# Designing a minibinder against a cyclic nucleotide-binding protein

The target is a cyclic nucleotide-binding protein from Hyphomicrobiales; the sequence shown may be one domain of it. The binder is a minibinder of 73 residues. Structures and effects on binding alike are computed, not measured.

Target sequence: MPFSNSPNHFLASLSSKDGELLRTHLRPMKLPLGVIFYRAEDIIDRVYFPSSGVVSLIVGVSSGQFVEAGMFGRNSVIGASALLDGSVALNQAIGQAEGSGMVGERSALKGLVDRSETLRKLLAAYEQAIFAHVQQVAACNTVHELEARLCRWLLQVRDLIQSDSLPLTQEFLSEMLGVQRSSVTLVARSLQSAGLISYRRGHIQILDLEGLREATCECYNAINSHYQRLTGWTPELNKPPSTRECA

Starting design: SLNFSKEELLKMYEALDEFLLKNKHDDDEDTKETRKLAEKAAIAFEDYIFDNDNEEYKIKMIPLFIAFAERIS

This is the structural model for those sequences.
Amino acid sequence: MPFSNSPNHFLASLSSKDGELLRTHLRPMKLPLGVIFYRAEDIIDRVYFPSSGVVSLIVGVSSGQFVEAGMFGRNSVIGASALLDGSVALNQAIGQAEGSGMVGERSALKGLVDRSETLRKLLAAYEQAIFAHVQQVAACNTVHELEARLCRWLLQVRDLIQSDSLPLTQEFLSEMLGVQRSSVTLVARSLQSAGLISYRRGHIQILDLEGLREATCECYNAINSHYQRLTGWTPELNKPPSTRECA
Amino acid sequence: SLNFSKEELLKMYEALDEFLLKNKHDDDEDTKETRKLAEKAAIAFEDYIFDNDNEEYKIKMIPLFIAFAERIS
Repeated sequence: MPFSNSPNHFLASLSSKDGELLRTHLRPMKLPLGVIFYRAEDIIDRVYFPSSGVVSLIVGVSSGQFVEAGMFGRNSVIGASALLDGSVALNQAIGQAEGSGMVGERSALKGLVDRSETLRKLLAAYEQAIFAHVQQVAACNTVHELEARLCRWLLQVRDLIQSDSLPLTQEFLSEMLGVQRSSVTLVARSLQSAGLISYRRGHIQILDLEGLREATCECYNAINSHYQRLTGWTPELNKPPSTRECA
Repeated sequence: SLNFSKEELLKMYEALDEFLLKNKHDDDEDTKETRKLAEKAAIAFEDYIFDNDNEEYKIKMIPLFIAFAERIS
């Protein structure tokens, strides 16, 4: 099985047949911080399968501000829509935490997807997962307090990079959460005073993971439930989905 | 002149934040320089507050706050 040990859950979930279809069409690639994978209205000509790092799905508004609507990582496929029905990006994808992964050309991969119903169904499940993620973030941003939203965001990034050491700035967090920098700073200081995190310029260290889980809103678990149901991915598993008993 | 309370420093930080937001895209050269000063001052405050209100950072921060206040007065 070509990808059974892949850190990317989509690749690790491939059948042996689908894995062989993809094997010679994917190559390793770095996923640098700040790289723009596509902008709104771009033609998506490459598809990425992250092994590590985080890529933010951001939405711009007329004021020039951006707000994060979702994120991609080891539980995702970046540009998957180009393999299903359309190659025009609707929003922007930008590197948020550096990583690595696999990349393939859309033109080569599209033909493989057209020949395999199981591959097409798996890609569709991953598109449904990111859609559910984005929907939950929209609700969360409307109804939940900044402290809970910050905890959710930190936990989500931590789950994807598999590290309690997060390279983040206050200016960056304010942009991603759509709030004033001073508000994020005061909330982050409150989390630090509670012993949940430690902040140094450009870096957040998670100190009490269970405390963050208690401080976040239900949207953290709701998003993870969507990924589990649709793709089988969970943040605590370092293994591919298995035939293990589900409780 | 250098004896600011934490509450006064917080008010200055909020003023820096408001200035940076309002002038984010201003191409005026004088405003660009004031933005650079404001950003430096904001970072100094953040260093201060996250290092348990460390007085060493306060000494570095206050000249930046005064310089900013003078430029916007």

In the model, two binder helices lie against target helices around Gln170 to Glu175 and Arg181 to Gln192, with Tyr199 and Arg201 at the edge. From the first helix, Tyr13 packs on the target's Ser182 and Thr185 and hydrogen-bonds to Thr185, while Asp17 hydrogen-bonds to Ser182. From the second, Glu39 and Glu46 form salt bridges with Arg181, and Asp47 forms one with Arg201. Phe50 packs among Gln170, Thr185, Ala188, Arg189 and Tyr199. In the loop between the helices, Lys24 pairs with Glu175. Each variant below changes the template, meaning the best design so far.

1. Binder Glu39, on the second helix, forms a salt bridge with target Arg181 but also sits near Glu171, a like charge. Asp51, in the loop after that helix, has no steady contact. What happens with Glu39Trp and Asp51Pro together? The pair is predicted to diminish binding strongly, so the template stays as it is. The model no longer settles on one placement of the binder, so no new contacts can be read. Tryptophan cannot replace glutamate's charge opposite Arg181, which may contribute, but proline's effect cannot be separated from it.

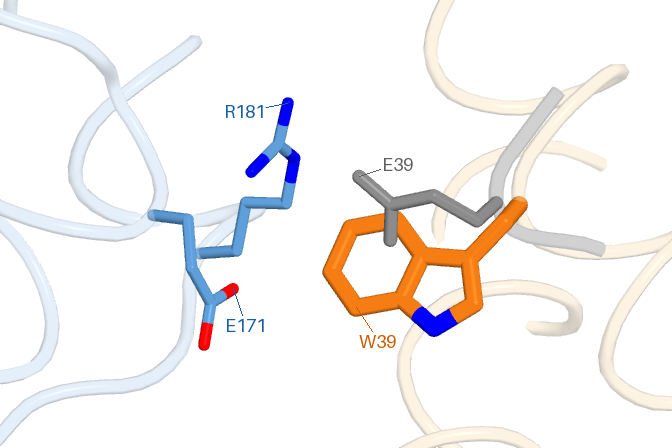
Close-up of Glu39Trp with the target's Glu171 and Arg181; the old side chain is gray, the new one orange and the target's residues blue. The close-ups each come from a single predicted structure, whose polar contacts are dashed; the text counts only contacts that most of the models share.

2. Leu21, near the end of the first helix, only grazes the target's Gln180. Does Leu21Arg, which swaps a greasy side chain for a long, charged one, help or hurt? The modelled interface improves, and Arg21 joins the template. Yet the new side chain also only grazes Gln180, and Asp17 no longer packs on Ser182. The contacts do not explain the gain; arginine may simply suit a largely exposed position better than leucine.

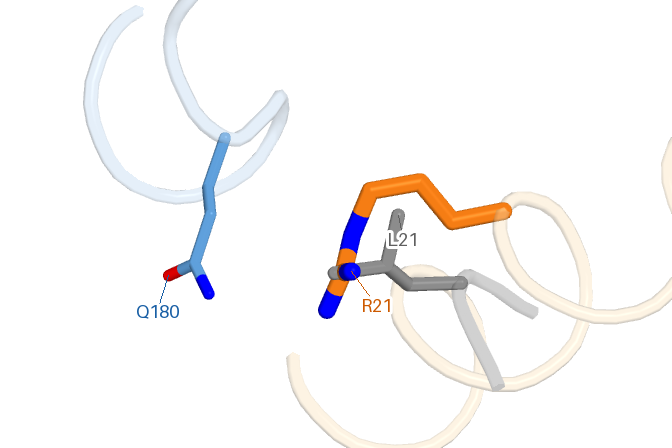
Close-up of Leu21Arg with the target's Gln180.

3. Glu14, on the first helix, makes only slight contact with target Ser182, and Lys36, on the second, touches nothing steadily. What do Glu14Asp and Lys36Ala do? This variant comes out far ahead in the prediction, and both mutations are kept. Asp14 now packs on Gln180 and Ser182 and hydrogen-bonds to Ser182 and its backbone. Ala36 still makes no steady contact. Elsewhere, Asp17 gains a salt bridge with Arg181, while Glu39 loses its own. The shorter acid probably fits better beside small Ser182, though the two mutations were not tested apart.

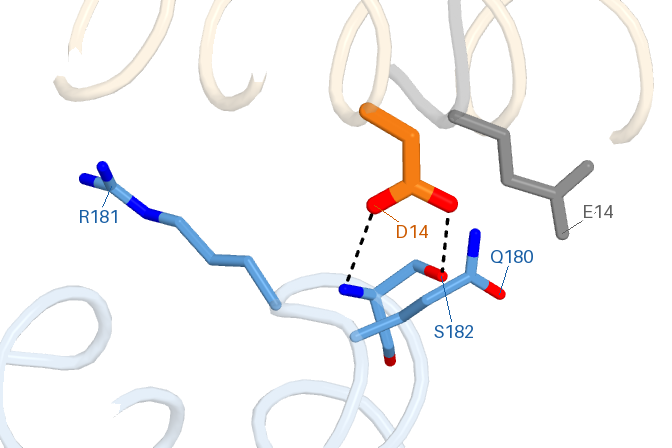
Close-up of Glu14Asp with the target's Gln180, Arg181 and Ser182.

4. On the second helix, Asp47 holds a salt bridge with target Arg201, and Ile49 packs on Arg189 while its backbone hydrogen-bonds to the same residue. Can leucine serve at both places, as Asp47Leu and Ile49Leu? The prediction says the change is very harmful, and the template is unchanged. Leu49 keeps the backbone bond and even packs more widely, on Thr185, Leu186 and Arg189. Leu47 has no steady contact. The likelier cost is the lost charge pair with Arg201, although Ile49Leu cannot be cleared.

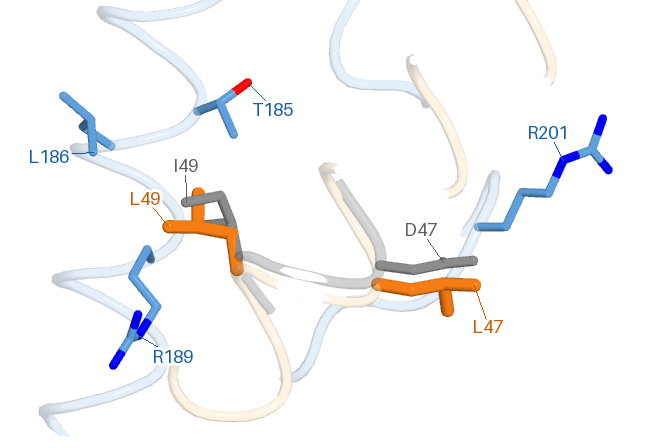
Close-up of Ile49Leu and Asp47Leu with the target's Thr185, Leu186, Arg189 and Arg201.

5. Tyr13 now hydrogen-bonds to target Arg181 and Thr185 and packs on both, as well as on Ser182. Asp47 still pairs with Arg201. What if they become Tyr13Gln and Asp47Leu? Binding is predicted to drop sharply, and neither mutation is adopted. The binder's placement becomes uncertain, leaving no contacts to compare. Glutamine can hydrogen-bond but lacks tyrosine's aromatic ring, and leucine has no charge for Arg201; either loss could matter.

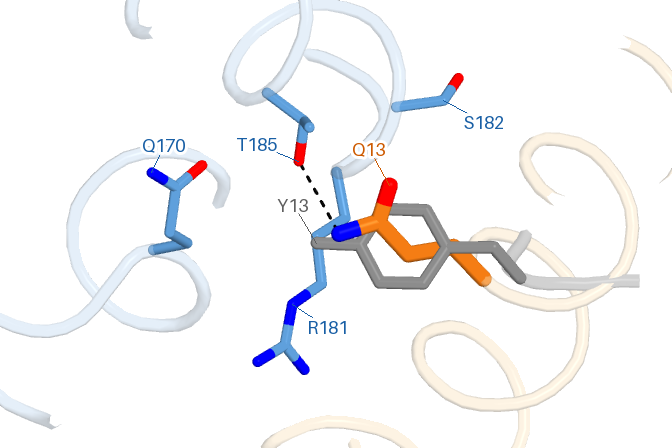
Close-up of Tyr13Gln with the target's Gln170, Arg181, Ser182 and Thr185.

6. Asp17 packs on target Arg181 and forms a salt bridge with it, while nearby Leu20 just brushes that arginine. Is a polar but uncharged pair, Asp17Gln and Leu20Thr, good enough? The modelled interface deteriorates badly, so the template keeps Asp17 and Leu20. Gln17 still packs on Arg181 and gains a hydrogen bond to Ser174, but the salt bridge is gone; Thr20 touches nothing steadily. Glu46 also picks up a hydrogen bond to Tyr199. These gains evidently do not compensate, perhaps because a neutral side chain cannot balance Arg181's charge.

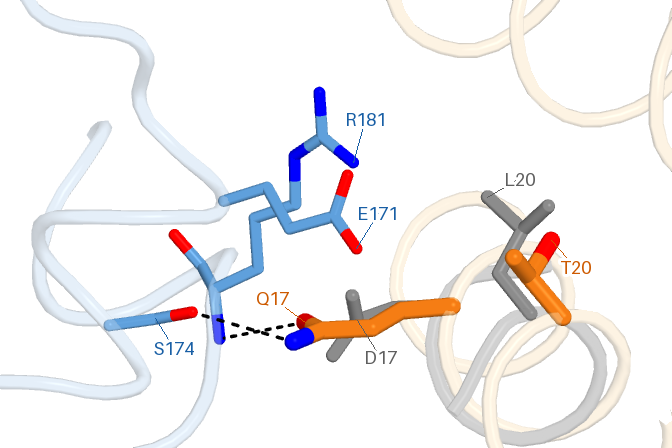
Close-up of Asp17Gln and Leu20Thr with the target's Glu171, Ser174 and Arg181.

7. Glu46, on the second helix, packs on target Gln170 and forms a salt bridge with Arg181. How much rests on this one side chain if it is trimmed by Glu46Ala? A great deal, it seems: the mutation is predicted to be severely harmful and is not kept. The model finds no dependable placement for the binder. With nothing else changed, the loss belongs to this position. Alanine has neither the charge for Arg181 nor the length to replace glutamate.

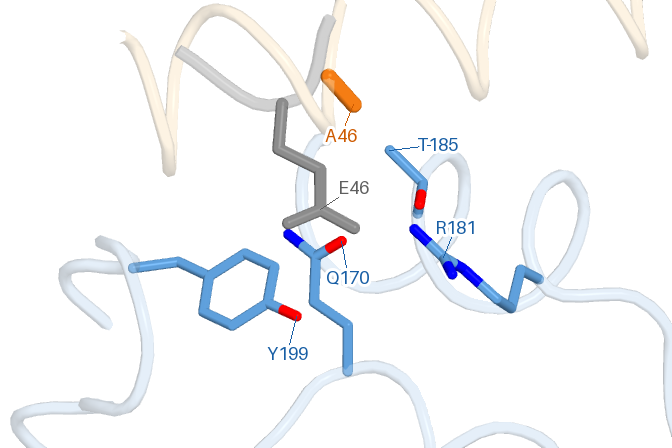
Close-up of Glu46Ala with the target's Gln170, Arg181, Thr185 and Tyr199.

8. Since Asp14 entered the template, Glu39 no longer pairs with Arg181; it only sits near the target's Glu171, negative beside negative. Asp53, in the loop after the second helix, has no steady contact. What follows from Glu39Ser and Asp53Glu? The variant comes out ahead in the prediction, and both mutations enter the template. Neither new side chain touches the target steadily. Removing a like charge near Glu171 is a plausible reason, though Asp53Glu may have contributed.

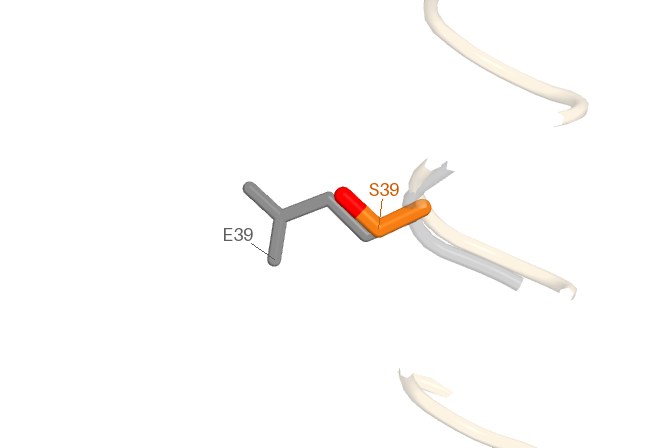
Close-up of Glu39Ser, with no target residue close enough to be drawn.

9. Leu10, on the first helix, packs on target Ser182 and Leu186, while Glu46 packs on Gln170 and pairs with Arg181. What happens when both side chains shrink, through Leu10Gly and Glu46Asp? The result falls far behind in the prediction, and the template stands. Asp46 keeps the salt bridge but loses the packing on Gln170. Gly10 barely reaches Ser182 and no longer touches Leu186. Ile49 gains packing on Thr185, without rescuing the variant. Lost nonpolar contact at position 10 and lost reach at 46 may both play a part.

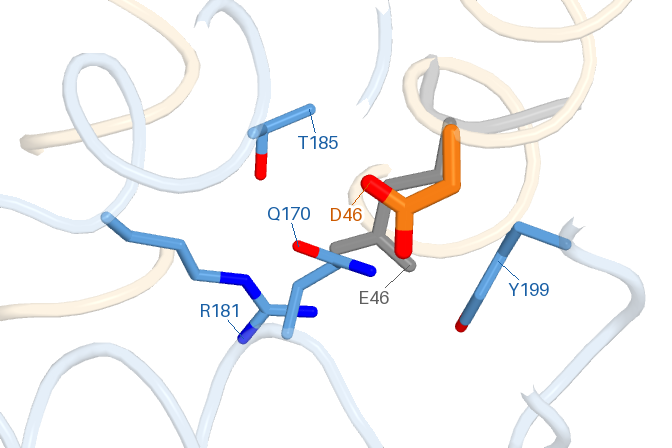
Close-up of Glu46Asp with the target's Gln170, Arg181, Thr185 and Tyr199.

10. Asp14 packs on target Gln180 and Ser182 and hydrogen-bonds to Ser182, including its backbone. Lys6, near the start of the first helix, only skims Leu186. Does it matter if both lose their charge, as Lys6Gln and Asp14Asn? The pair is predicted to diminish binding greatly and is set aside. Asn14 keeps the hydrogen bonds but not the packing, and Gln6 has no steady contact. The whole binder shifts, and Leu10 stops packing on Ser182. Asparagine is close to aspartate in size, so the missing negative charge may matter, but Lys6Gln is not excluded.

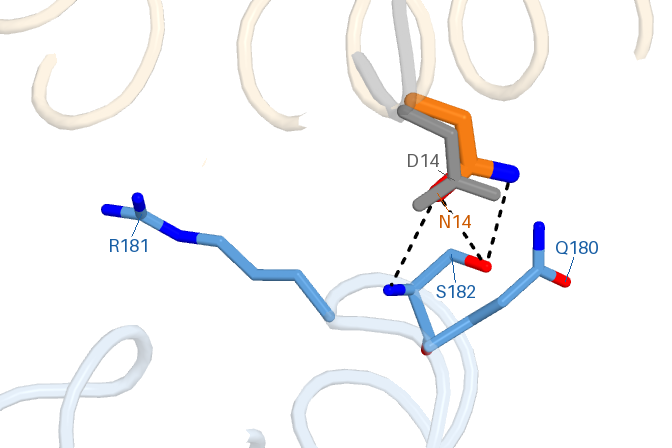
Close-up of Asp14Asn with the target's Gln180, Arg181 and Ser182.

11. Leu10 still packs on target Ser182 and Leu186, and Asp14 still holds Ser182. Would smaller or more polar side chains do, as Leu10Asn and Asp14Thr? They are predicted to be very harmful together, and the template does not change. No reliable placement emerges, so the contacts cannot be compared. Asparagine is a poor match for nonpolar Leu186, and threonine lacks aspartate's charge; the variant cannot say which counts more.

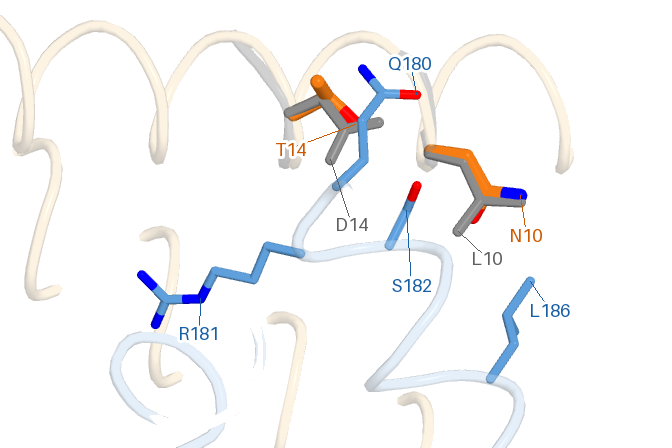
Close-up of Asp14Thr and Leu10Asn, the variant laid onto the earlier design's pose, with the target's Gln180, Arg181, Ser182 and Leu186.

12. Lys24, in the loop between the helices, has no steady contact in the current template, though the target's acidic Glu171 and Glu175 are in the region. What does Lys24Arg change? Practically nothing: the mutation is predicted to be harmless, neither helping nor hurting, and the template keeps Lys24. Arg24 does form salt bridges with Glu171 and Glu175. The contacts do not explain why these add nothing; perhaps pairs made from a loop are too loosely held to count for much.

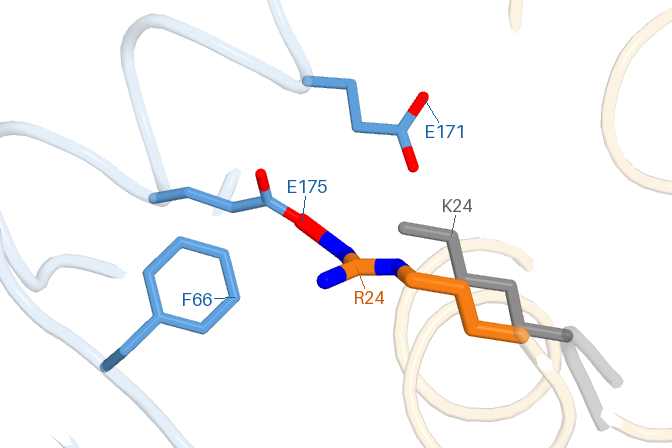
Close-up of Lys24Arg with the target's Phe66, Glu171 and Glu175.

13. Tyr13 bonds to target Arg181 and Thr185 and packs around Ser182, and Glu46 packs on Gln170 and pairs with Arg181. How does the design cope with Tyr13Asn and Glu46Ala? Poorly: the modelled interface deteriorates severely, and both residues stay as they were. Again the binder has no trustworthy placement. Glu46Ala is already predicted to be this harmful alone, so the variant says little about asparagine, which is smaller than tyrosine and has no ring.

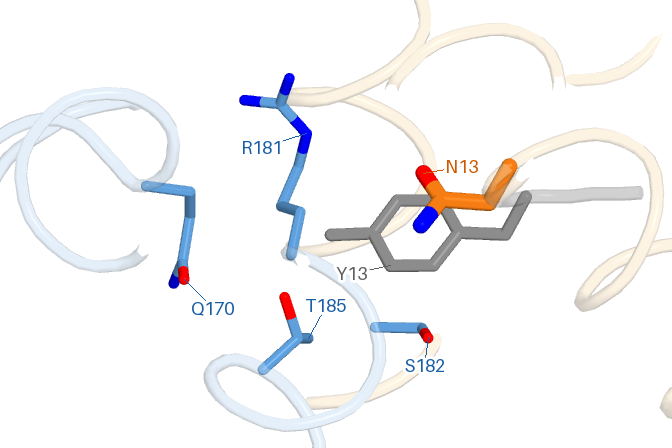
Close-up of Tyr13Asn with the target's Gln170, Arg181, Ser182 and Thr185.

14. Lys24 and Asp27 both lie in the loop between the helices, and neither touches the target steadily. Does Lys24Arg fare differently when joined by Asp27Glu? The prediction shows no real difference from the template, which therefore remains. Arg24 again pairs with Glu171 and Glu175, Arg21 now packs on Glu175, and Glu27 still makes no steady contact. Asp27Glu keeps the same charge away from the target, which fits its lack of effect.

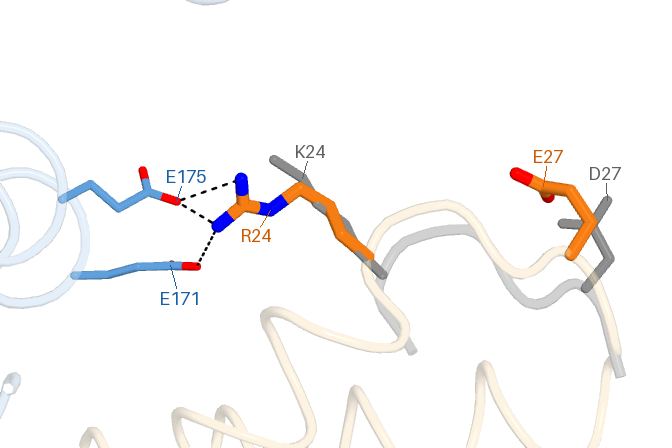
Close-up of Lys24Arg and Asp27Glu with the target's Glu171 and Glu175.

15. Phe50, near the end of the second helix, packs on target Gln170, Thr185, Ala188, Arg189 and Tyr199, and its backbone hydrogen-bonds to Gln192. Can a larger aromatic ring fill the same place, as Phe50Trp? The mutation is predicted to be very harmful, and Phe50 stays. The binder's placement is no longer settled. Because this is the only change, the loss belongs to position 50; tryptophan is probably too bulky for a site already in contact with five residues.

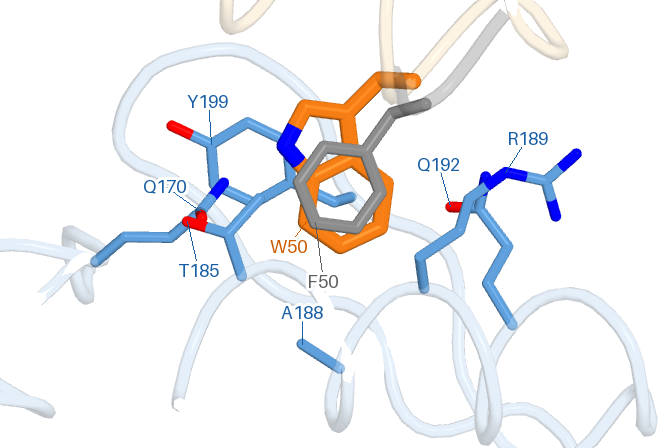
Close-up of Phe50Trp with the target's Gln170, Thr185, Ala188, Arg189, Gln192 and Tyr199.

The best design overall is therefore the template carrying Leu21Arg, Glu14Asp, Lys36Ala, Glu39Ser and Asp53Glu. It is predicted to bind far better than the starting design, with a confidently modelled interface.

Final design: SLNFSKEELLKMYDALDEFLRKNKHDDDEDTKETRALASKAAIAFEDYIFDNENEEYKIKMIPLFIAFAERIS

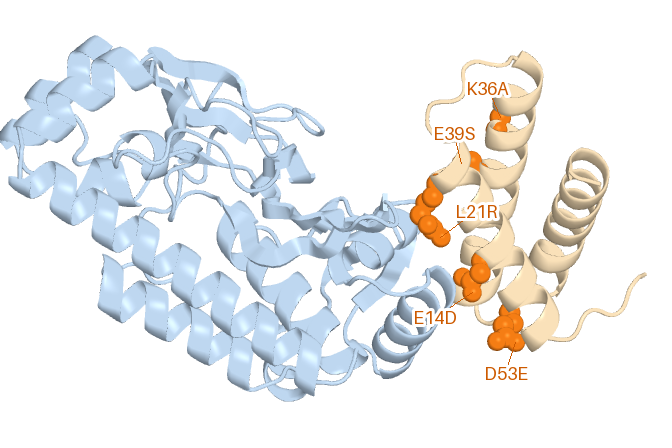
The whole final complex, with the target pale blue, the binder pale orange and the side chains that differ from the start as orange spheres.

What does this target want from a binder? The predictions favor acids facing its arginines. Glu46 is the clearest case, since alanine alone undoes the modelled interface; aspartate there keeps the salt bridge with Arg181 but fails alongside Leu10Gly. Asp17 for Arg181 and Asp47 for Arg201 also look important, though their replacements were tested only in pairs. At position 14, aspartate beside Ser182 looks better than glutamate, asparagine or threonine, with the same caution.

The predictions also favor a snug nonpolar and aromatic surface. Phe50 should stay phenylalanine, as tryptophan alone is very harmful. Tyr13 and Leu10 appear to need their ring and their nonpolar bulk, although each was changed only with a partner. Ile49 contributes a backbone bond that leucine preserves, so its side chain remains an open question.

Around the edge, arginine at 21 helps for reasons the contacts do not show, and arginine at 24 adds nothing despite new salt bridges. Near Glu171, it seems wise to avoid an acid at position 39 that has no arginine partner. A new contact is not a gain in itself; what it replaces matters as much.